# Nanobody binding to a RelE/ParE family toxin

A valine on a helix of the target lies beneath three side chains of the starting nanobody, in a hydrophobic patch flanked by charged residues. The target is a bacterial RelE/ParE family toxin from a type II toxin-antitoxin system. All structures and binding effects here are computed predictions, not measurements.

Target sequence: MTIALSPQARQDLRQLYQQIAQDDPEAADRVLARTVEVIGMLASGGVEGREVHLADGRQVRTWPVPPYRIYYRKTAEVFQVVRVYHQARRSIER

Starting nanobody: EVQLVESGGGLVQAGGSLRLSCVASGITISNRILAWYRQPPGNERDWVATIHNSFTVEADSVKGRFTVSRDNAKNTLYLQMNSLEPEDTATYYCWDHPRRIWGQGTLVTVSS

Folding the sequences together gives this model.
């Protein structure tokens, strides 16, 4: 199982770090590390997030890492992180 | 007692390569969440890459150019930096998530 991040998900992670680190660099590190840890857990296949549709029509699964959510999809060979999106922002779900 | 020591920084021309090392003591780095961060002159510290077990993830700005690896026998984390750009100029730090420990940093300067 290969773990891949979409270009937007990579930007999401960097922006997540930058936004939190403005006020609390140690909290930024914790949220980033926790998000990476949860991505690894989801890719291992022991648990699955709920299915949702994104506003653009893509069918994905989602899992919370407060204050963010991971949006991902999974094939037989690839686990792809689609977005890492702040829960307080306008929803990207249908 | 726990220390992380970065090395391998220096002056390099744009397009060049460097390999940074982070030697750990007082902890065993296998199976830990470890990261590279960087702080450009006059700017905030920013995330570069994280390694968890064999899974690595890189920031969008460095994907395809930087590779994180670790050598458990040497208790060392590496950052291989290729196709360096002037925007990569920064002090680079390694970070051990469980211990929340920074190293002292190593300066990388990329000239145009």
């Amino acid at each position: 199982m290969t773990i891949a991040l979409s270009p937007q998900a990579r930007q999401d992670l960097r922006q997540l770090y930058q936004q939190i680190a403005q006020d609390d660099p140690e909290a930024a590190d914790r949220v980033l590390a926790r998000t990476v840890e949860v991505i690894g857990m989801l890719a291992s296949g022991g648990v699955e997030g709920r299915e949702v549709h994104l506003a653009d029509g893509r069918q994905v699964r989602t899992w919370p890492v407060p204050p963010y959510r991971i949006y991902y999809r999974k094939t037989a060979e690839v686990f792809q992180v689609v977005r890492v999106y702040h829960q307080a922002r306008r929803s990207i779900e249908r | 007692e726990v220390q992380l020591v970065e090395s391998g920084g220096g002056l390099v021309q744009a397009g060049g390569s460097l390999r940074l090392s982070c030697v750990a003591s007082g902890i065993t780095i296998s199976n830990r969440i470890l990261a590279w961060y960087r702080q450009p002159p006059g700017n905030e510290r920013d995330w570069v890459a994280t390694i968890h077990n064999s899974f690595t993830v890189e920031a969008d700005s460095v994907k395809g150019r930087f590779t994180v690896s670790r050598d458990n026998a040497k208790n060392t984390l590496y950052l291989q930096m290729n196709s360096l750009e002037p925007e990569d100029t920064a002090t680079y730090y390694c970070w051990d998530h469980p211990r929340r420990i920074w190293g002292q940093g190593t300066l990388v300067t990329v000239s145009s």

Numbering is sequential along each chain and follows no antibody scheme. Each candidate is made from and compared with the reference, the best design so far.

## 1. Asn53Lys/Arg100Ser

The binder's Asn53, in CDR2, has no steady contact, while Arg100, in CDR3, lies against the target's Arg30. The predicted outcome for binding is an improvement, and this candidate becomes the reference.

Neither new residue contacts the target consistently. The Arg100 contact disappears, as does the close approach of binder Arg38 to target Arg14. Less repulsion between positive charges may help, but neither substitution is tested alone.

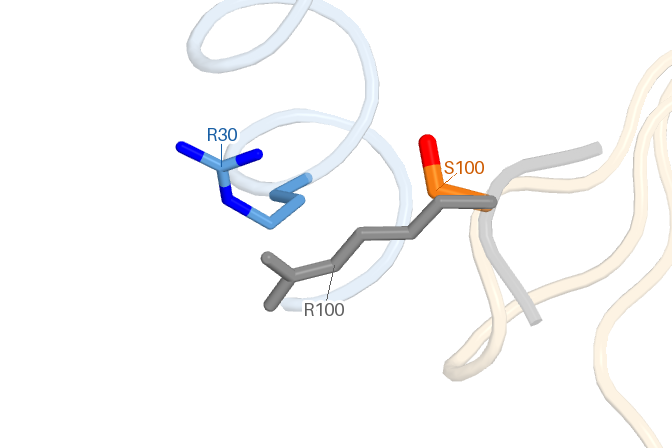
Arg100Ser beside target Arg30, with the old side chain gray, the new one orange and target residues blue. Only one of the repeated predictions is pictured each time, with dashes for its possible hydrogen bonds; a bond that most other predictions lack is treated as absent in the text.

## 2. Trp95Phe

Trp95, in CDR3, rests on the target's Asp29 and Ala33. With phenylalanine, the binder is predicted to bind about as before, so the reference stays.

The smaller ring touches only Asp29, suggesting that its reach to Ala33 matters little.

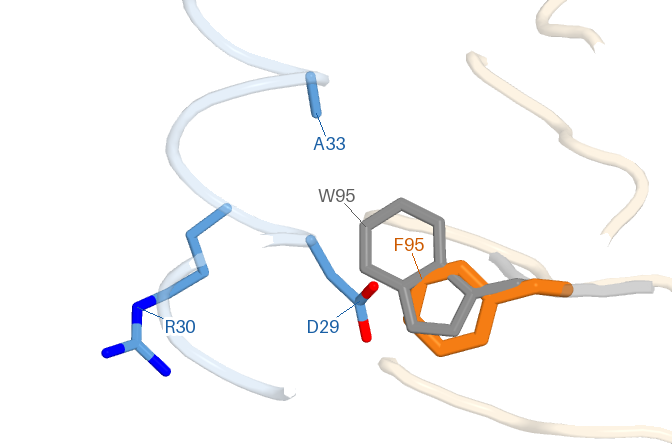
Trp95Phe with target Asp29, Arg30 and Ala33.

## 3. Val57Leu/Ser100Lys

Val57, in CDR2, contacts the target's Leu5 and Val36, and Ser100 has no steady partner. Modelled binding after both substitutions is essentially unchanged, and neither is kept.

The binder shifts, bringing Leu57 onto target Leu13, Arg14 and Tyr17, and Lys100 onto Glu26. Binder Tyr37 loses its hydrogen bond to Asp29, while binder Arg45 gains one through its backbone to Gln22. Gains and losses may cancel.

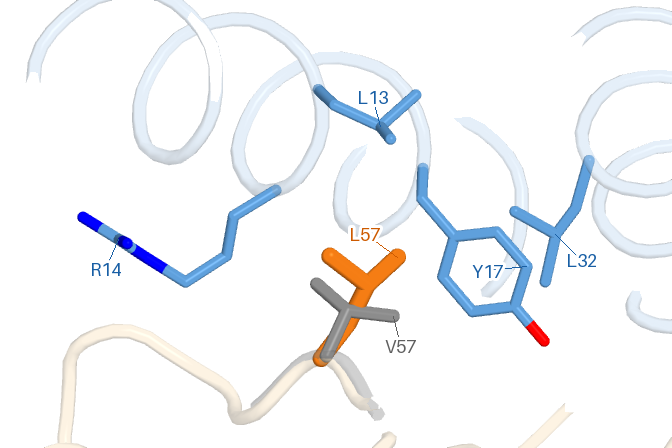
Val57Leu with target Leu13, Arg14, Tyr17 and Leu32, the old binder laid onto the new pose.

## 4. Phe55Tyr/Glu58Asp

In CDR2, Phe55 sits against the target's Ile3, Leu5, Val36 and Ile39. Glu58 holds target Arg10 through a salt bridge and a backbone hydrogen bond. The computed verdict on this pair is detrimental.

Tyr55 hydrogen bonds to the backbone of Val36 and Gly40 but leaves Leu5 and Ile39. The shorter Asp58 keeps only the backbone bond, and binder Asp46 loses its hydrogen bond to Gln18. Either substitution could be responsible.

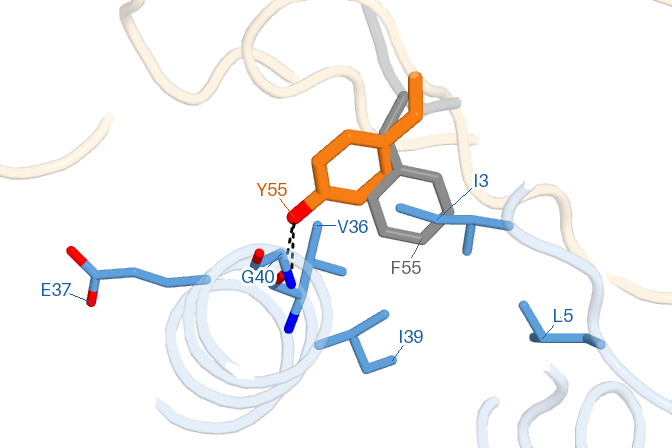
Phe55Tyr with target Ile3, Leu5, Val36, Ile39 and Gly40.

## 5. Glu58His

This candidate replaces only Glu58, the partner of target Arg10. The edited binder is expected to bind less strongly.

Histidine merely grazes Arg10, with neither salt bridge nor backbone bond. In this pose, the arginine appears to favor an acidic partner.

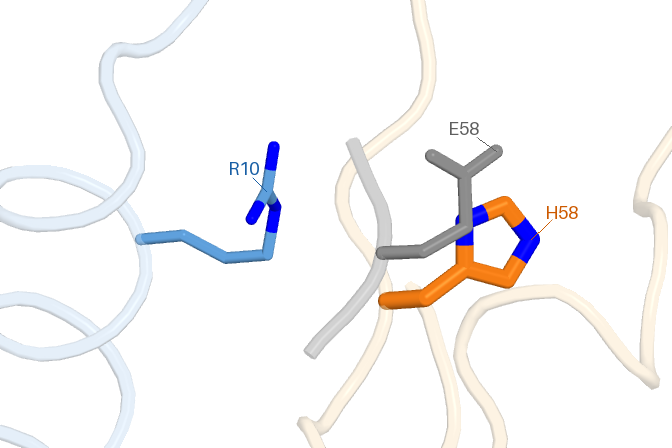
Glu58His with target Arg10.

## 6. Glu58Tyr/Ala59Glu

Glu58 pairs with target Arg10, and its CDR2 neighbor Ala59 brushes Arg10 and Arg14. The predicted outcome of replacing both is a steep decline.

The complex has no reliable modelled arrangement. Moving the acid along by one position evidently does not rescue binding in the model, though the two effects cannot be separated.

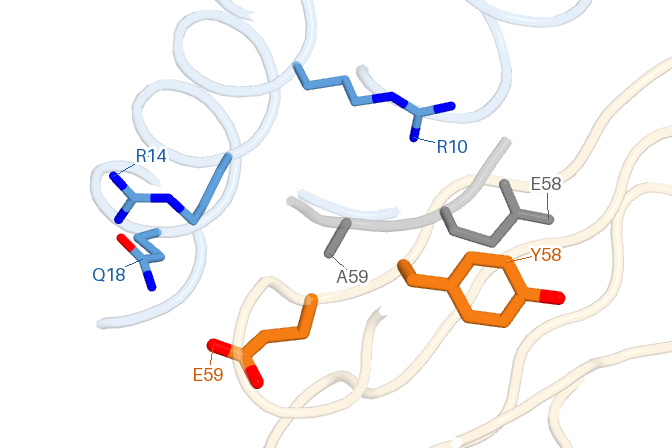
Glu58Tyr/Ala59Glu with target Arg10, Arg14 and Gln18.

## 7. Thr50Trp

Thr50, in CDR2, touches the target's Val36. With tryptophan there, the binder is predicted to bind far more loosely.

The ring adds contacts with Leu32 and Ala33, but the binder's framework loses some: Trp47 leaves Leu13 and Arg14, and Asp46 no longer bonds to Gln18. The indole may be too bulky to sit comfortably.

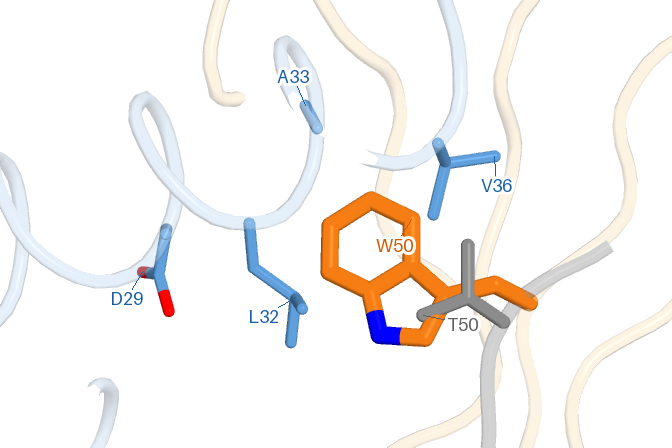
Thr50Trp with target Asp29, Leu32, Ala33 and Val36.

## 8. Thr50Asp

The same threonine, beside target Val36, becomes aspartate. Modelled binding is sharply reduced.

No dependable pose emerges. A carboxylate against this nonpolar surface would probably shed water without gaining a compensating partner.

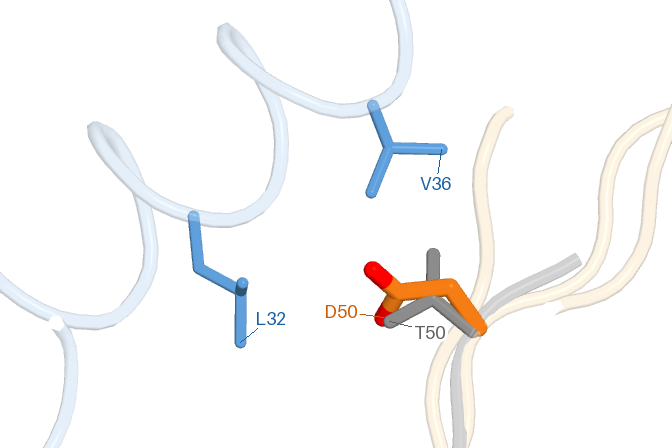
Thr50Asp laid onto the earlier design's pose, with target Leu32 and Val36.

## 9. His52Lys

His52, in CDR2, only skims the target's Val36, Glu37 and Gly40. The computed verdict on lysine is strongly detrimental.

Lys52 finds no lasting contact, even with Glu37 nearby. Losing such light contacts does not explain so large a drop.

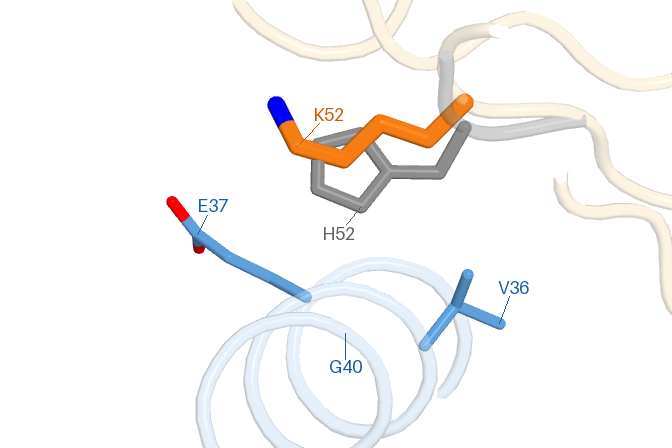
His52Lys with target Val36, Glu37 and Gly40.

## 10. Thr50Phe

Phenylalanine now replaces Thr50 next to target Val36. This binder is expected to bind about as strongly as the reference, which is retained.

Like tryptophan, it reaches Leu32, Ala33 and Val36. Binder Asp46 loses its links to Arg14 and Gln18, and Trp47 leaves Leu13. The smaller ring may fit more easily, but contacts alone do not explain the gap between the two aromatics.

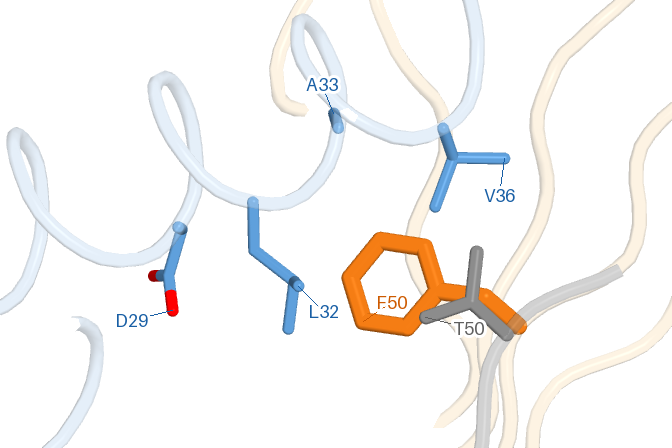
Thr50Phe with target Asp29, Leu32, Ala33 and Val36.

## 11. Val57Thr

Val57, against target Leu5 and Val36, trades a methyl group for a hydroxyl. The predicted outcome is a large decline in binding.

The model cannot place the binder with confidence. Since the two side chains have nearly the same shape, polarity is the likely problem.

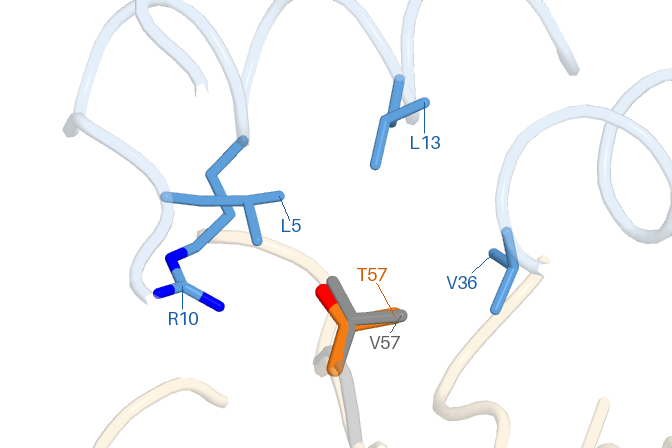
Val57Thr laid onto the earlier design's pose, with target Leu5, Arg10, Leu13 and Val36.

## 12. Val57Met

Here a longer, unbranched side chain takes Val57's place against target Leu5 and Val36. The binder is predicted to bind more loosely.

Met57 keeps both contacts and adds Leu13, while binder His52 settles onto Val36. These gains do not account for the decline, which may reflect the cost of ordering a flexible chain.

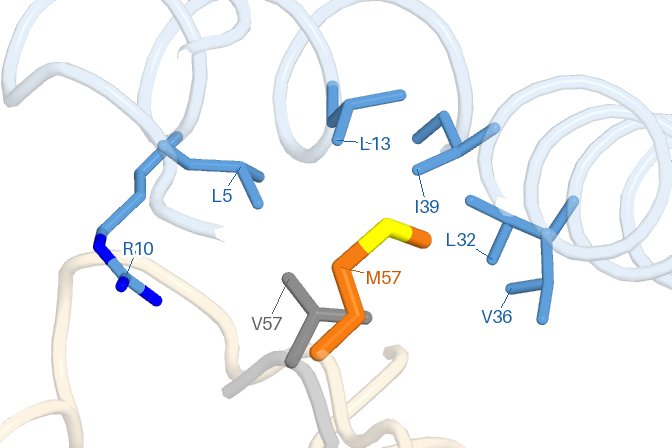
Val57Met with target Leu5, Leu13, Leu32, Val36 and Ile39.

## 13. Phe55Asp

Aspartate replaces the ring that covers target Ile3, Leu5, Val36 and Ile39. Modelled binding is greatly reduced.

No convincing pose is found. A short, charged side chain is probably unable to fill this hydrophobic pocket and costly to bury in it.

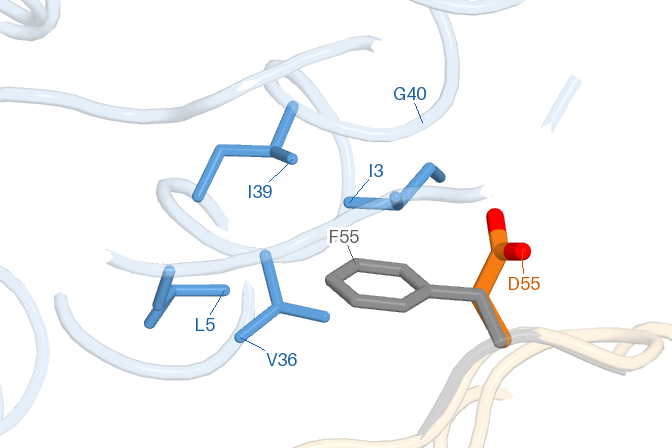
Phe55Asp laid onto the earlier design's pose, with target Ile3, Leu5, Val36 and Ile39.

## 14. Phe55Arg

Phe55, in the same four-residue pocket, becomes arginine. The computed verdict is severely detrimental.

The binder's placement is again uncertain. Together with the aspartate result, this suggests that the pocket resists charge of either sign.

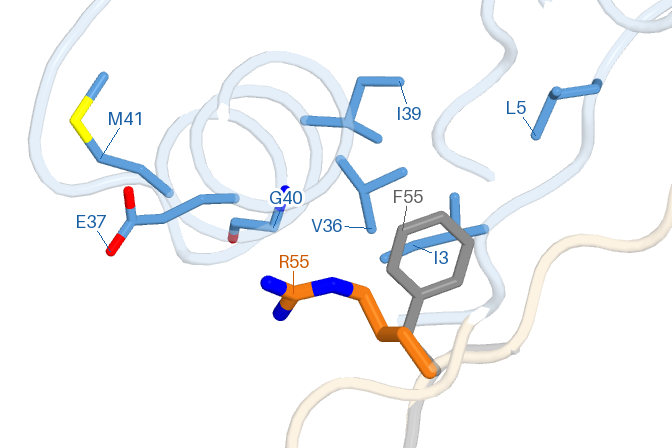
Phe55Arg laid onto the earlier design's pose, with target Ile3, Leu5, Val36, Glu37 and Ile39.

## 15. Val57Trp

Tryptophan replaces Val57 at its contact with target Leu5 and Val36. The binder is expected to bind much less strongly.

The pose shifts, and Trp57 lies on Leu13, Arg14 and Leu32 instead. Binder Ile33 moves from Glu37 to Asp29 and Leu32, and Tyr37 loses Tyr17 and its bond to Asp29. The ring seems too large for valine's space.

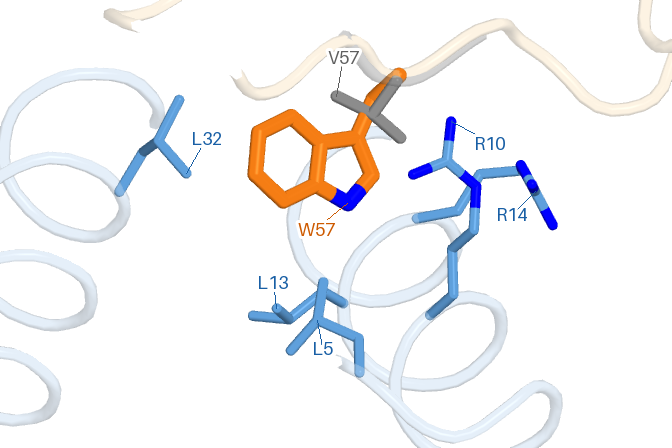
Val57Trp with target Leu5, Arg10, Leu13, Arg14 and Leu32, the old binder laid onto the new pose.

## 16. His97Phe

His97, in CDR3, rests on the target's Ala33. The predicted outcome with phenylalanine is a major decline.

No trustworthy pose is available to explain it. Histidine's smaller size or its polarity may matter here.

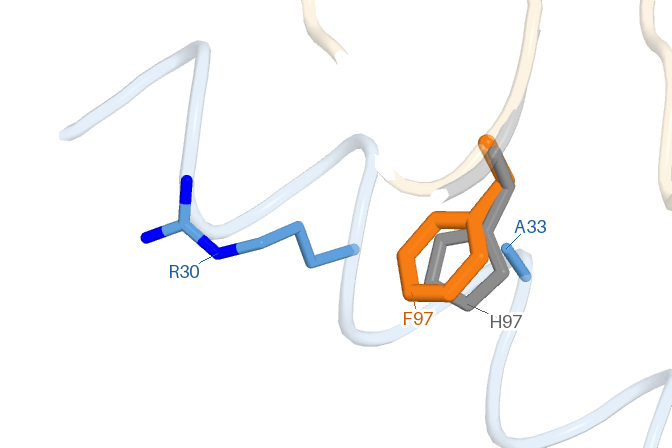
His97Phe laid onto the earlier design's pose, with target Arg30 and Ala33.

## 17. Phe55Met

Methionine takes over from Phe55 against target Ile3, Leu5, Val36 and Ile39. The binder is predicted to bind much as before, and the reference stands.

All four contacts survive, suggesting that the pocket needs hydrophobic bulk but not an aromatic ring.

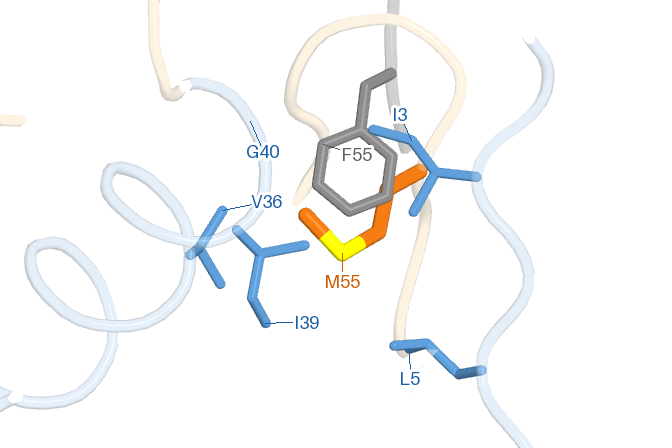
Phe55Met with target Ile3, Leu5, Val36, Ile39 and Gly40.

## 18. Phe55Leu

Phe55, among those same four target residues, becomes leucine. Modelled binding is improved, and this candidate becomes the reference.

Leu55 keeps all four contacts while the binder shifts. Its Lys53 and Ser54 now hydrogen bond to the backbone of target Gly40 and Ile3, respectively, and His52 meets Val36. In exchange, binder Asp46 lets go of Arg14 and Gln18, and Tyr37 leaves Tyr17. The compact leucine probably lets CDR2 sit closer.

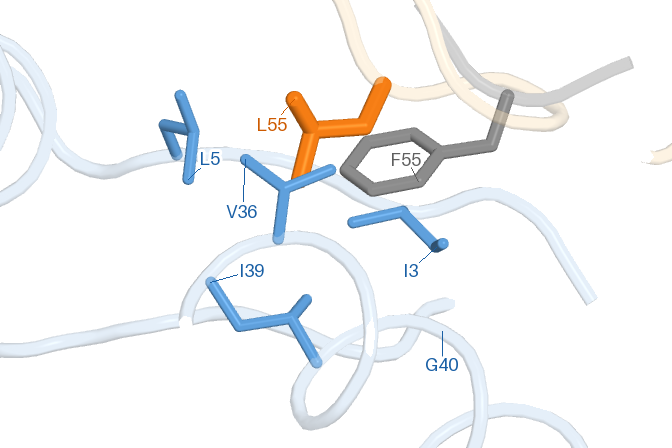
Phe55Leu with target Ile3, Leu5, Val36, Ile39 and Gly40.

## 19. Val57Ile

In the new reference, Val57 only grazes target Leu5, Arg10, Leu13 and Arg14. The computed verdict on isoleucine is beneficial, and it is kept.

Ile57 makes firm contact with Leu5, Arg10 and Leu13. One extra carbon likely closes the gap while preserving valine's branching near the backbone.

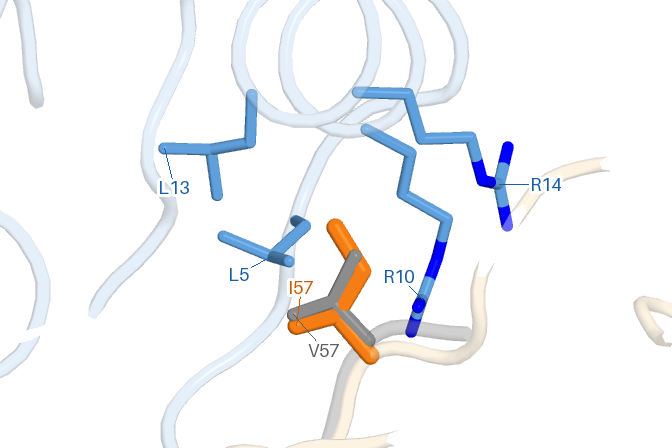
Val57Ile with target Leu5, Arg10, Leu13 and Arg14.

## The resulting design

The best design carries Asn53Lys/Phe55Leu/Val57Ile/Arg100Ser. It is predicted to bind far better than the start, with a confidently modelled interface.

Final sequence: EVQLVESGGGLVQAGGSLRLSCVASGITISNRILAWYRQPPGNERDWVATIHKSLTIEADSVKGRFTVSRDNAKNTLYLQMNSLEPEDTATYYCWDHPRSIWGQGTLVTVSS

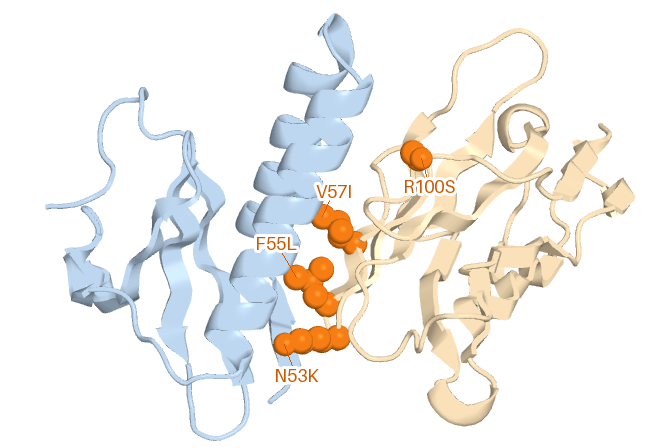
The final complex, target pale blue and binder pale orange, with side chains that differ from the start as orange spheres.

## What the target wants from a binder

The predictions favor a closely fitted, hydrophobic CDR2. Leucine does best at binder position 55, against target Ile3, Leu5, Val36 and Ile39, with phenylalanine and methionine workable. Alongside Leu55, isoleucine suits position 57. Thr50, which phenylalanine can replace, and His52 help cover Val36.

Polar contacts surround this core in the final model. Binder Lys53 bonds to target Gly40 and Ser44, Ser54 to Ile3, and the backbones of Thr56 and Glu58 to Arg10 and Arg14, respectively. In the framework, Asp60 forms a salt bridge with Arg14, Tyr37 bonds to Asp29, and Trp47 covers Tyr17 and Leu32.

The predictions also favor keeping His52, Glu58 and His97, and possibly removing the arginine that faces target Arg30. They argue against charge at 55, aspartate or tryptophan at 50, and polar, long flexible or very bulky side chains at 57. Extra contacts alone do not ensure better predicted binding.